# Side-chain variants of a nanobody against ApaG

A protein face made mostly of β-strands poses a mixed chemical problem. Hydrophobic side chains sit beside arginines and exposed backbone, so a binder has to cover the greasy parts while compensating polar groups for the water they lose. The target here was such a surface on ApaG, a protein associated with Co2+ and Mg2+ efflux, and the binder was a nanobody. All structures and binding effects below are a computational model's presumably sensible estimates, and none was measured.

Target sequence: MVQQVTNGIKISAKSTYNGILQQNNQLYYSFNYYISIENESQDTVKLTRRFWTIYDSLSNIDFVEGEGVVGQTPILRPKDQYTYRSNCFLSSTFGAMKGFYKMIDIHTQEEFLVAIPTFQLTTTPSLN

Starting nanobody: EVQLVESGGGLVQPGGSLRLSCAASGFTISSYQMSWVRQAPGKGLEWIGEILLTGTTNYNPSLKSLVTISRDNSKNTLYLQMNSLRAEDTATYYCTADDPLTLDPGDGYGYWGQGTTVTVSS

In silico complex, binder last:
Amino acid sequence: MVQQVTNGIKISAKSTYNGILQQNNQLYYSFNYYISIENESQDTVKLTRRFWTIYDSLSNIDFVEGEGVVGQTPILRPKDQYTYRSNCFLSSTFGAMKGFYKMIDIHTQEEFLVAIPTFQLTTTPSLN
Amino acid sequence: EVQLVESGGGLVQPGGSLRLSCAASGFTISSYQMSWVRQAPGKGLEWIGEILLTGTTNYNPSLKSLVTISRDNSKNTLYLQMNSLRAEDTATYYCTADDPLTLDPGDGYGYWGQGTTVTVSS
Repeated sequence: MVQQVTNGIKISAKSTYNGILQQNNQLYYSFNYYISIENESQDTVKLTRRFWTIYDSLSNIDFVEGEGVVGQTPILRPKDQYTYRSNCFLSSTFGAMKGFYKMIDIHTQEEFLVAIPTFQLTTTPSLN
Repeated sequence: EVQLVESGGGLVQPGGSLRLSCAASGFTISSYQMSWVRQAPGKGLEWIGEILLTGTTNYNPSLKSLVTISRDNSKNTLYLQMNSLRAEDTATYYCTADDPLTLDPGDGYGYWGQGTTVTVSS
């Protein structure tokens, strides 16, 4: 699990290997990732957009942009926490994800970016 | 045809327990990532947890001590056991099934059941 705080918003990220998927005689490696968003600031904020950069050791860098997360644009008051799970597949057994969220302070209407810490996608369990 | 049917909801007193079921047809649940989500009245969706293709379970940290997810592949059925229920657990509970190859990271969930309503009230 990796963590990063931007403007009092703490993002925690981790991933797990889900399994192998096959489509059209091609193998893909499925990974789940888990995001926890905790508002440690004194402001009330709304998550409006997500931006991902996806690294695949055997493929080109990919980018994903969209509204909200998992169909939601959560509003987080001070001390609120929002957790979600999503998926990413790779053509290889190793890669990474990083990105950011666009958020808005609902009282001031000021927009700002919240960094998502880089985390690995791997079929190999972590060596501690 | 793909279909998910939740059952087992109802009225329960605080402190009680319920086990919800999700019967799947039209696909084999061990070939999909299965999850439970809930929506309390007037609230957004809350992810409860999942069971991976490997059978490993993961949970929302805020609910981890209260819920257990399991599946019975021979019955093609997913379960959610809930314990020590509180009024705040009143919600409609949905099971979902995702084919990860069809969704971008951060997209909504794929297939949904109709939901089963749990009301926790004295």

Residues are numbered sequentially along each chain, without an antibody numbering scheme. In the starting model, the nanobody's CDR3 loop lay across a hydrophobic patch and reached target R50, while CDR1, CDR2 and the framework gathered around target N18, Y34 and R85. Each variant was built from and compared with the incumbent, the best design so far.

1. Y109→L in CDR3 was predicted to be tolerated, with binding about unchanged. The tyrosine had rested against target V70 and R85, whereas leucine found no lasting partner. A new contact between binder D104 and target V64 may have offset the loss. The starting design remained the incumbent.

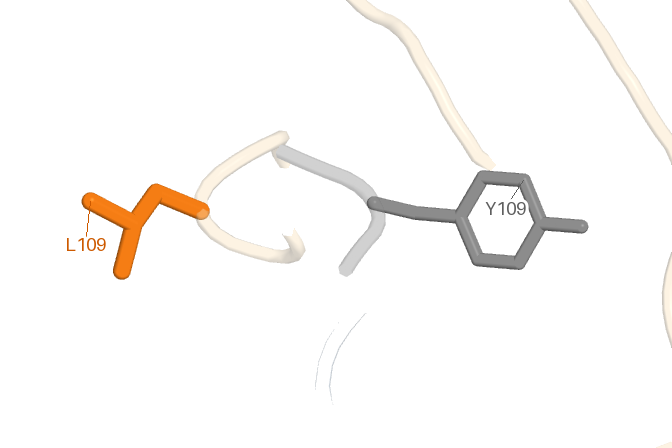
Y109→L is shown with the old binder overlaid on the new pose, the old side chain gray and the new one orange; target residues, blue in close-ups, are too distant to appear. Dashes in these pictures mark polar contacts in a single prediction; only those that persist from model to model count as bonds in the text.

2. Pairing Q33→D in CDR1 with Y109→L was predicted to diminish binding. Binder Q33 had hydrogen-bonded to target N18 and N32 and touched R85, but the variant could not be placed reliably. Since Y109→L alone was neutral, the likely culprit was aspartate, which is shorter than glutamine and lacks its hydrogen-bond donor.

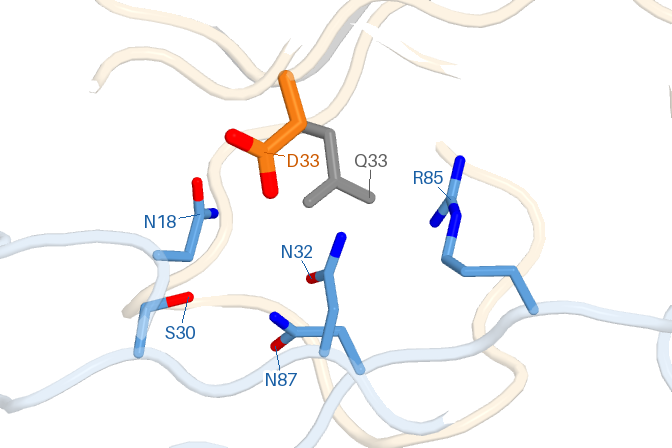
Q33→D is overlaid on the earlier design's pose, beside target N18, N32 and R85.

3. Predicted affinity fell with L101→M and P105→W, both in CDR3. The leucine had lain against target L21, Q23, Y28 and F89, and the proline had nestled among target Y33, I54, V64, C88 and M97. No dependable complex emerged. Tryptophan may have been too bulky, though its effect was not separated from methionine's.

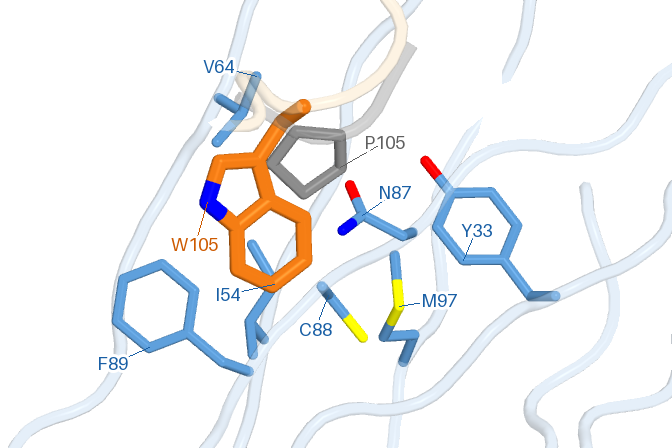
P105→W appears among target Y33, I54, V64, C88 and M97.

4. L53→R in CDR2 was predicted to boost binding, and this variant became the incumbent. Leucine had touched target N18 and hydrogen-bonded to it through the binder's backbone. Arginine instead bonded to that residue's backbone, suggesting that a long donor suited this strand. Elsewhere, binder G106 lost its hydrogen bond to target R50.

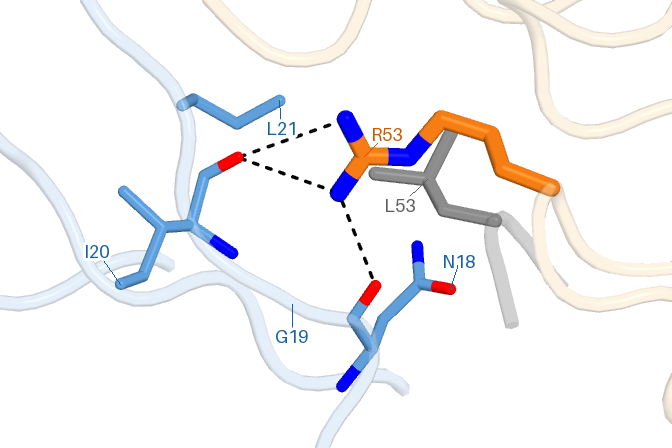
L53→R lies alongside target N18, G19, I20 and L21.

5. The variant with P105→A and Y109→N was expected to be a far weaker binder. The model could not settle on a binding position. Alanine would fill less of proline's hydrophobic pocket, and asparagine would cover target V70 and R85 poorly, so either mutation could have contributed.

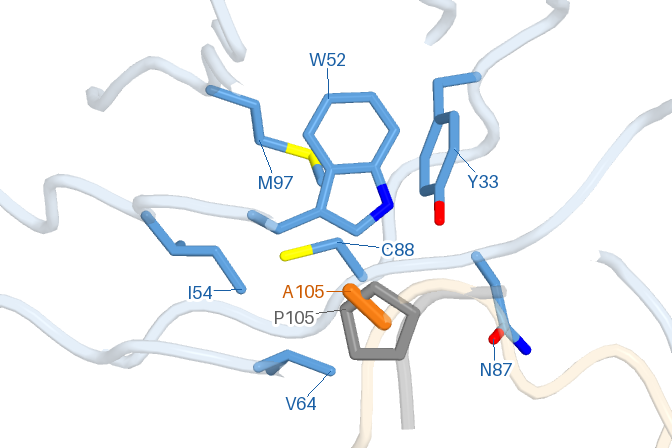
P105→A is shown with target Y33, W52, I54, V64, C88 and M97.

6. G106→T in CDR3 was predicted to be severely damaging. The glycine's backbone had hydrogen-bonded to target Y33, S86 and the backbone of V70, and with threonine the docking became uncertain. A branched side chain probably could not fit so close an approach, or disfavored the backbone shape it required.

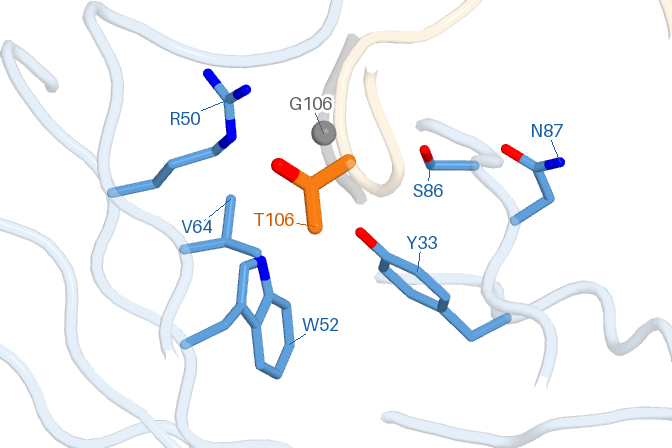
G106→T is overlaid on the earlier design's pose, near target Y33, R50, W52 and S86.

7. With Q33→N and Y109→V, predicted affinity fell sharply. No trustworthy arrangement was found. Asparagine may have been too short for glutamine's hydrogen bonds to target N18 and N32, and valine offered less surface to target V70 and R85, but the blame could not be divided.

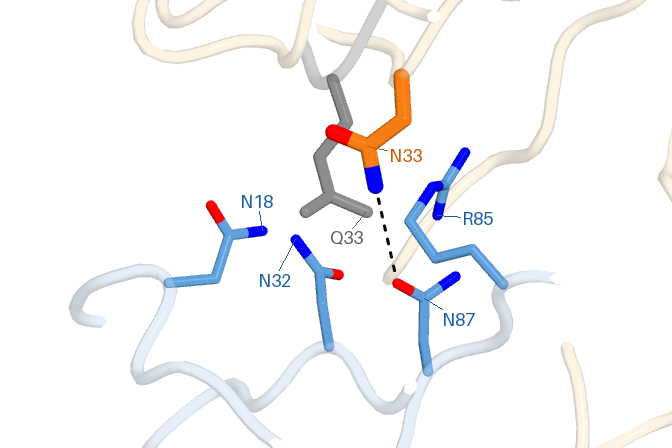
Q33→N appears with target N18, N32, R85 and N87.

8. The predicted effect of R53→N with D107→G in CDR3 was strongly negative. Asparagine leaned on target L21 in place of arginine's bond to the N18 backbone. Glycine gave up a salt bridge to target R50 and only grazed the surface. Binder D104 took over that bridge, apparently without making up for these losses and for reduced framework packing on target Q72 and Y34.

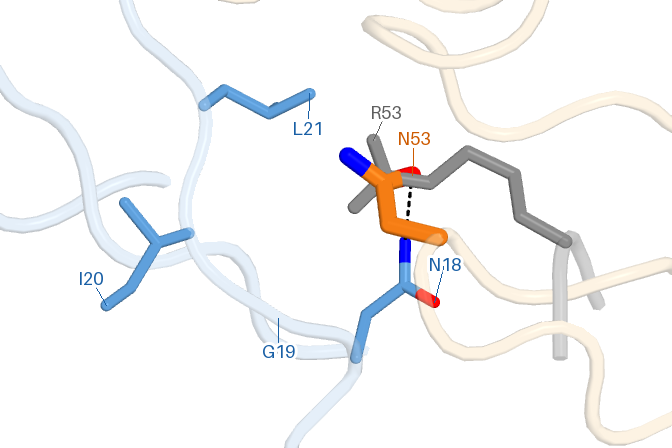
R53→N is shown next to target N18, G19, I20 and L21.

9. L52→F in CDR2 was expected to give a weaker binder. The ring kept leucine's contact with target N18 and added T16, while binder N60 parted from target T83. With other contacts gained in CDR3, the interface offered no clear explanation.

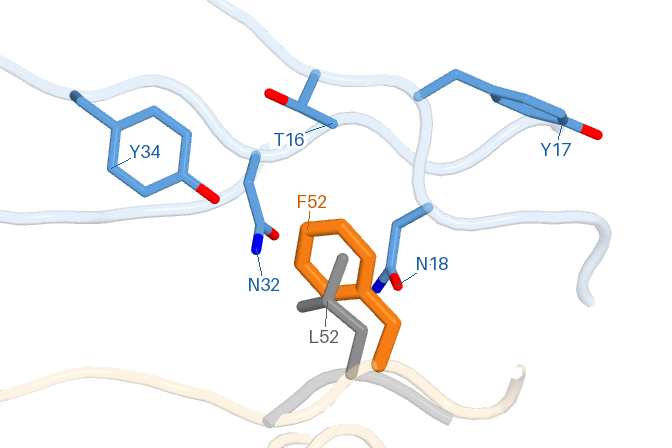
L52→F sits near target T16, N18, N32 and Y34.

10. Together, L101→F and Y109→F were predicted to diminish binding greatly. The old side chains had covered target L21, Y28 and F89, and target V70 and R85, respectively. The new complex was too uncertain to read, so crowding at position 101 and the missing hydroxyl at 109 both remained possible causes.

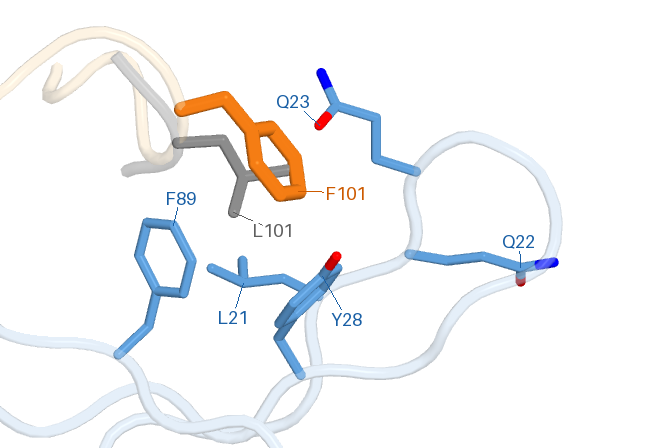
L101→F appears with target L21, Q23, Y28 and F89.

11. Predicted affinity rose with L52→D and the CDR3 mutation G108→E, and both joined R53 in the incumbent. Aspartate stayed against target N18. Where glycine had scarcely reached target V70, glutamate lay along V70 and G71. Binder Y109 also gained a hydrogen bond to the backbone of target R85, and binder D104 met target V64. A closer CDR3 fit plausibly helped, but neither mutation was tested alone.

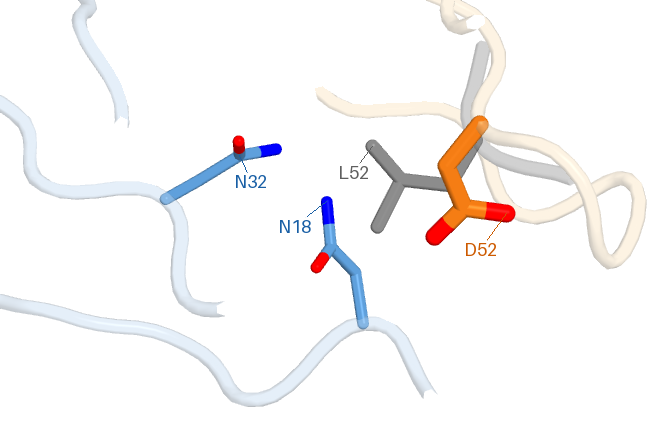
L52→D is shown beside target N18 and N32.

12. P105→L was predicted to be highly damaging. Proline had filled the pocket around target I54 and C88 while its backbone bonded to target R50, and leucine yielded no convincing complex. Hydrophobicity alone therefore seemed insufficient. Proline's compact, rigid ring probably mattered, consistent with the variants carrying alanine or tryptophan here.

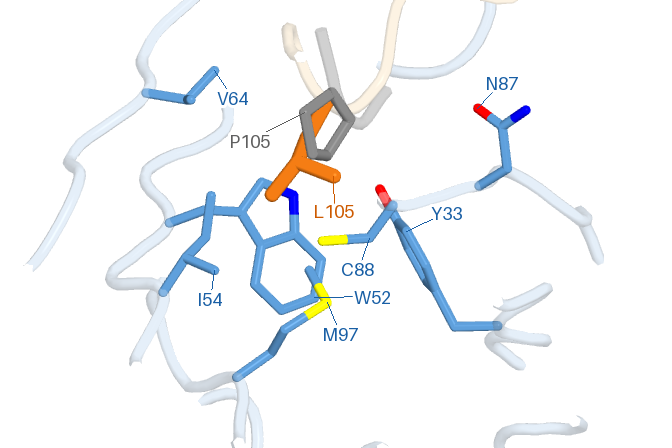
P105→L appears among target Y33, W52, I54, V64, C88 and M97.

13. Combining R53→V with D107→W was expected to make a much weaker binder. In this incumbent, the arginine bonded to the backbone of target I20 and touched L21, while the aspartate paired with target R50. The variant's placement was unresolved, but neither new side chain could have reproduced those polar interactions.

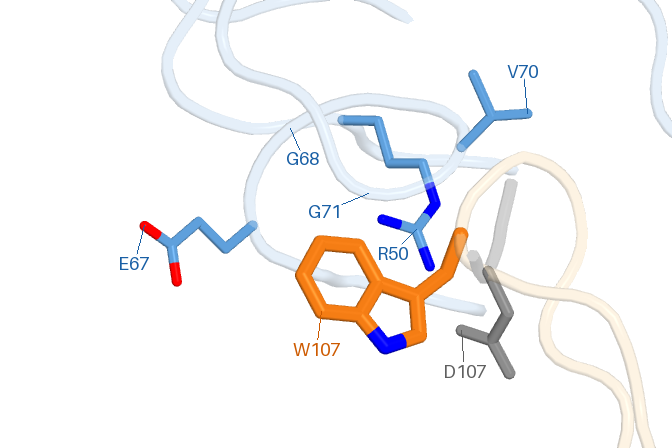
D107→W is shown with target R50, E67, V70 and G71.

14. For Y109→W, the predicted effect was negative. Tryptophan kept tyrosine's packing on target V70 and R85, as well as the hydrogen bond to the latter's backbone, so the contacts did not account for the decline.

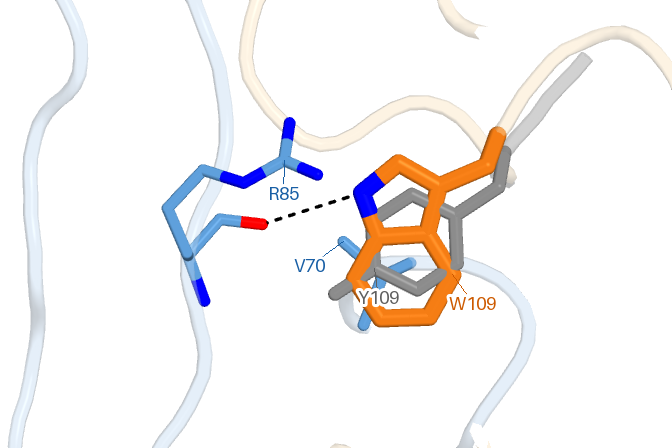
Y109→W lies beside target V70 and R85.

15. E50→S in CDR2 was predicted to diminish binding. Glutamate had hydrogen-bonded to target N32 and Y34 and formed a salt bridge with R85. Serine managed only a hydrogen bond to that arginine, presumably lacking the reach and charge to hold the network together.

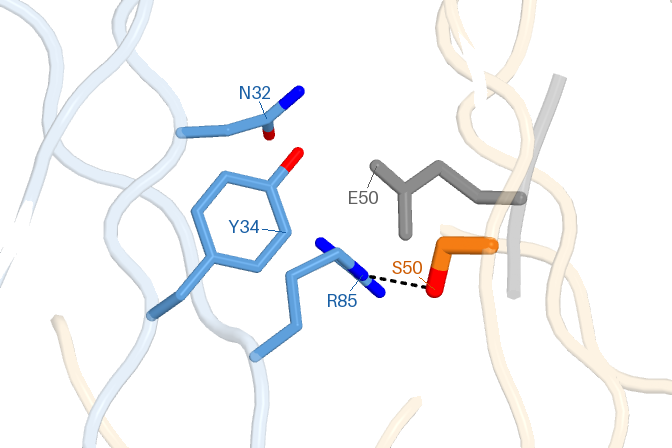
E50→S appears with target N32, Y34 and R85.

16. L101→K with D104→R, both in CDR3, was predicted to be advantageous, and both were kept. Lysine traded leucine's packing for a backbone hydrogen bond to target Q23. Arginine still touched target V64 but put a positive charge near target R50, normally a penalty. Binder L45 gained a backbone hydrogen bond to target Y82, while binder R53 left target L21. These mixed changes did not readily explain the gain.

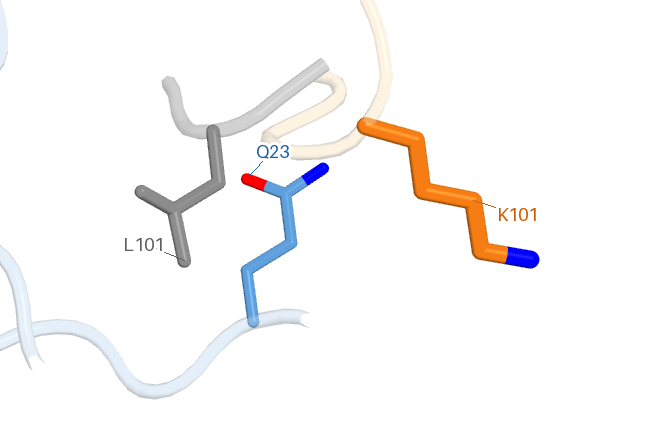
L101→K is shown near target Q23, with the old binder overlaid on the new pose.

Variant 16 was the best design overall. It carried L52→D, L53→R, L101→K, D104→R and G108→E, and was expected to be a far stronger binder than the start.

Final nanobody: EVQLVESGGGLVQPGGSLRLSCAASGFTISSYQMSWVRQAPGKGLEWIGEIDRTGTTNYNPSLKSLVTISRDNSKNTLYLQMNSLRAEDTATYYCTADDPKTLRPGDEYGYWGQGTTVTVSS

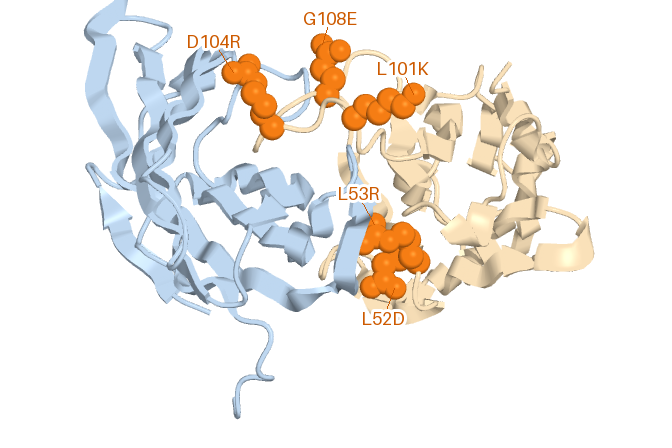
The final complex has the target in pale blue, the binder in pale orange and the side chains that differ from the start as orange spheres.

Against this target, the predictions favored a CDR3 with proline at 105 in the hydrophobic pocket, glycine at 106 for close backbone hydrogen bonding, and probably aspartate at 107 facing target R50. They also favored a polar network around target N18, N32, Y34 and R85, served by the binder's long Q33 and E50 side chains. Binder D98, N58 and framework residues such as W47 supported that region in the models but were never varied.

Around this core, the predictions preferred arginine at binder position 53, within reach of the target's backbone, and accepted tyrosine or leucine at 109. Binder D52 with E108, and K101 with R104, were supported only as pairs. The predictions argued against replacing P105 or G106, shortening Q33 or E50, and introducing large aromatic side chains, since every variant that did so at 52, 101, 105, 107 or 109 was expected to bind more weakly.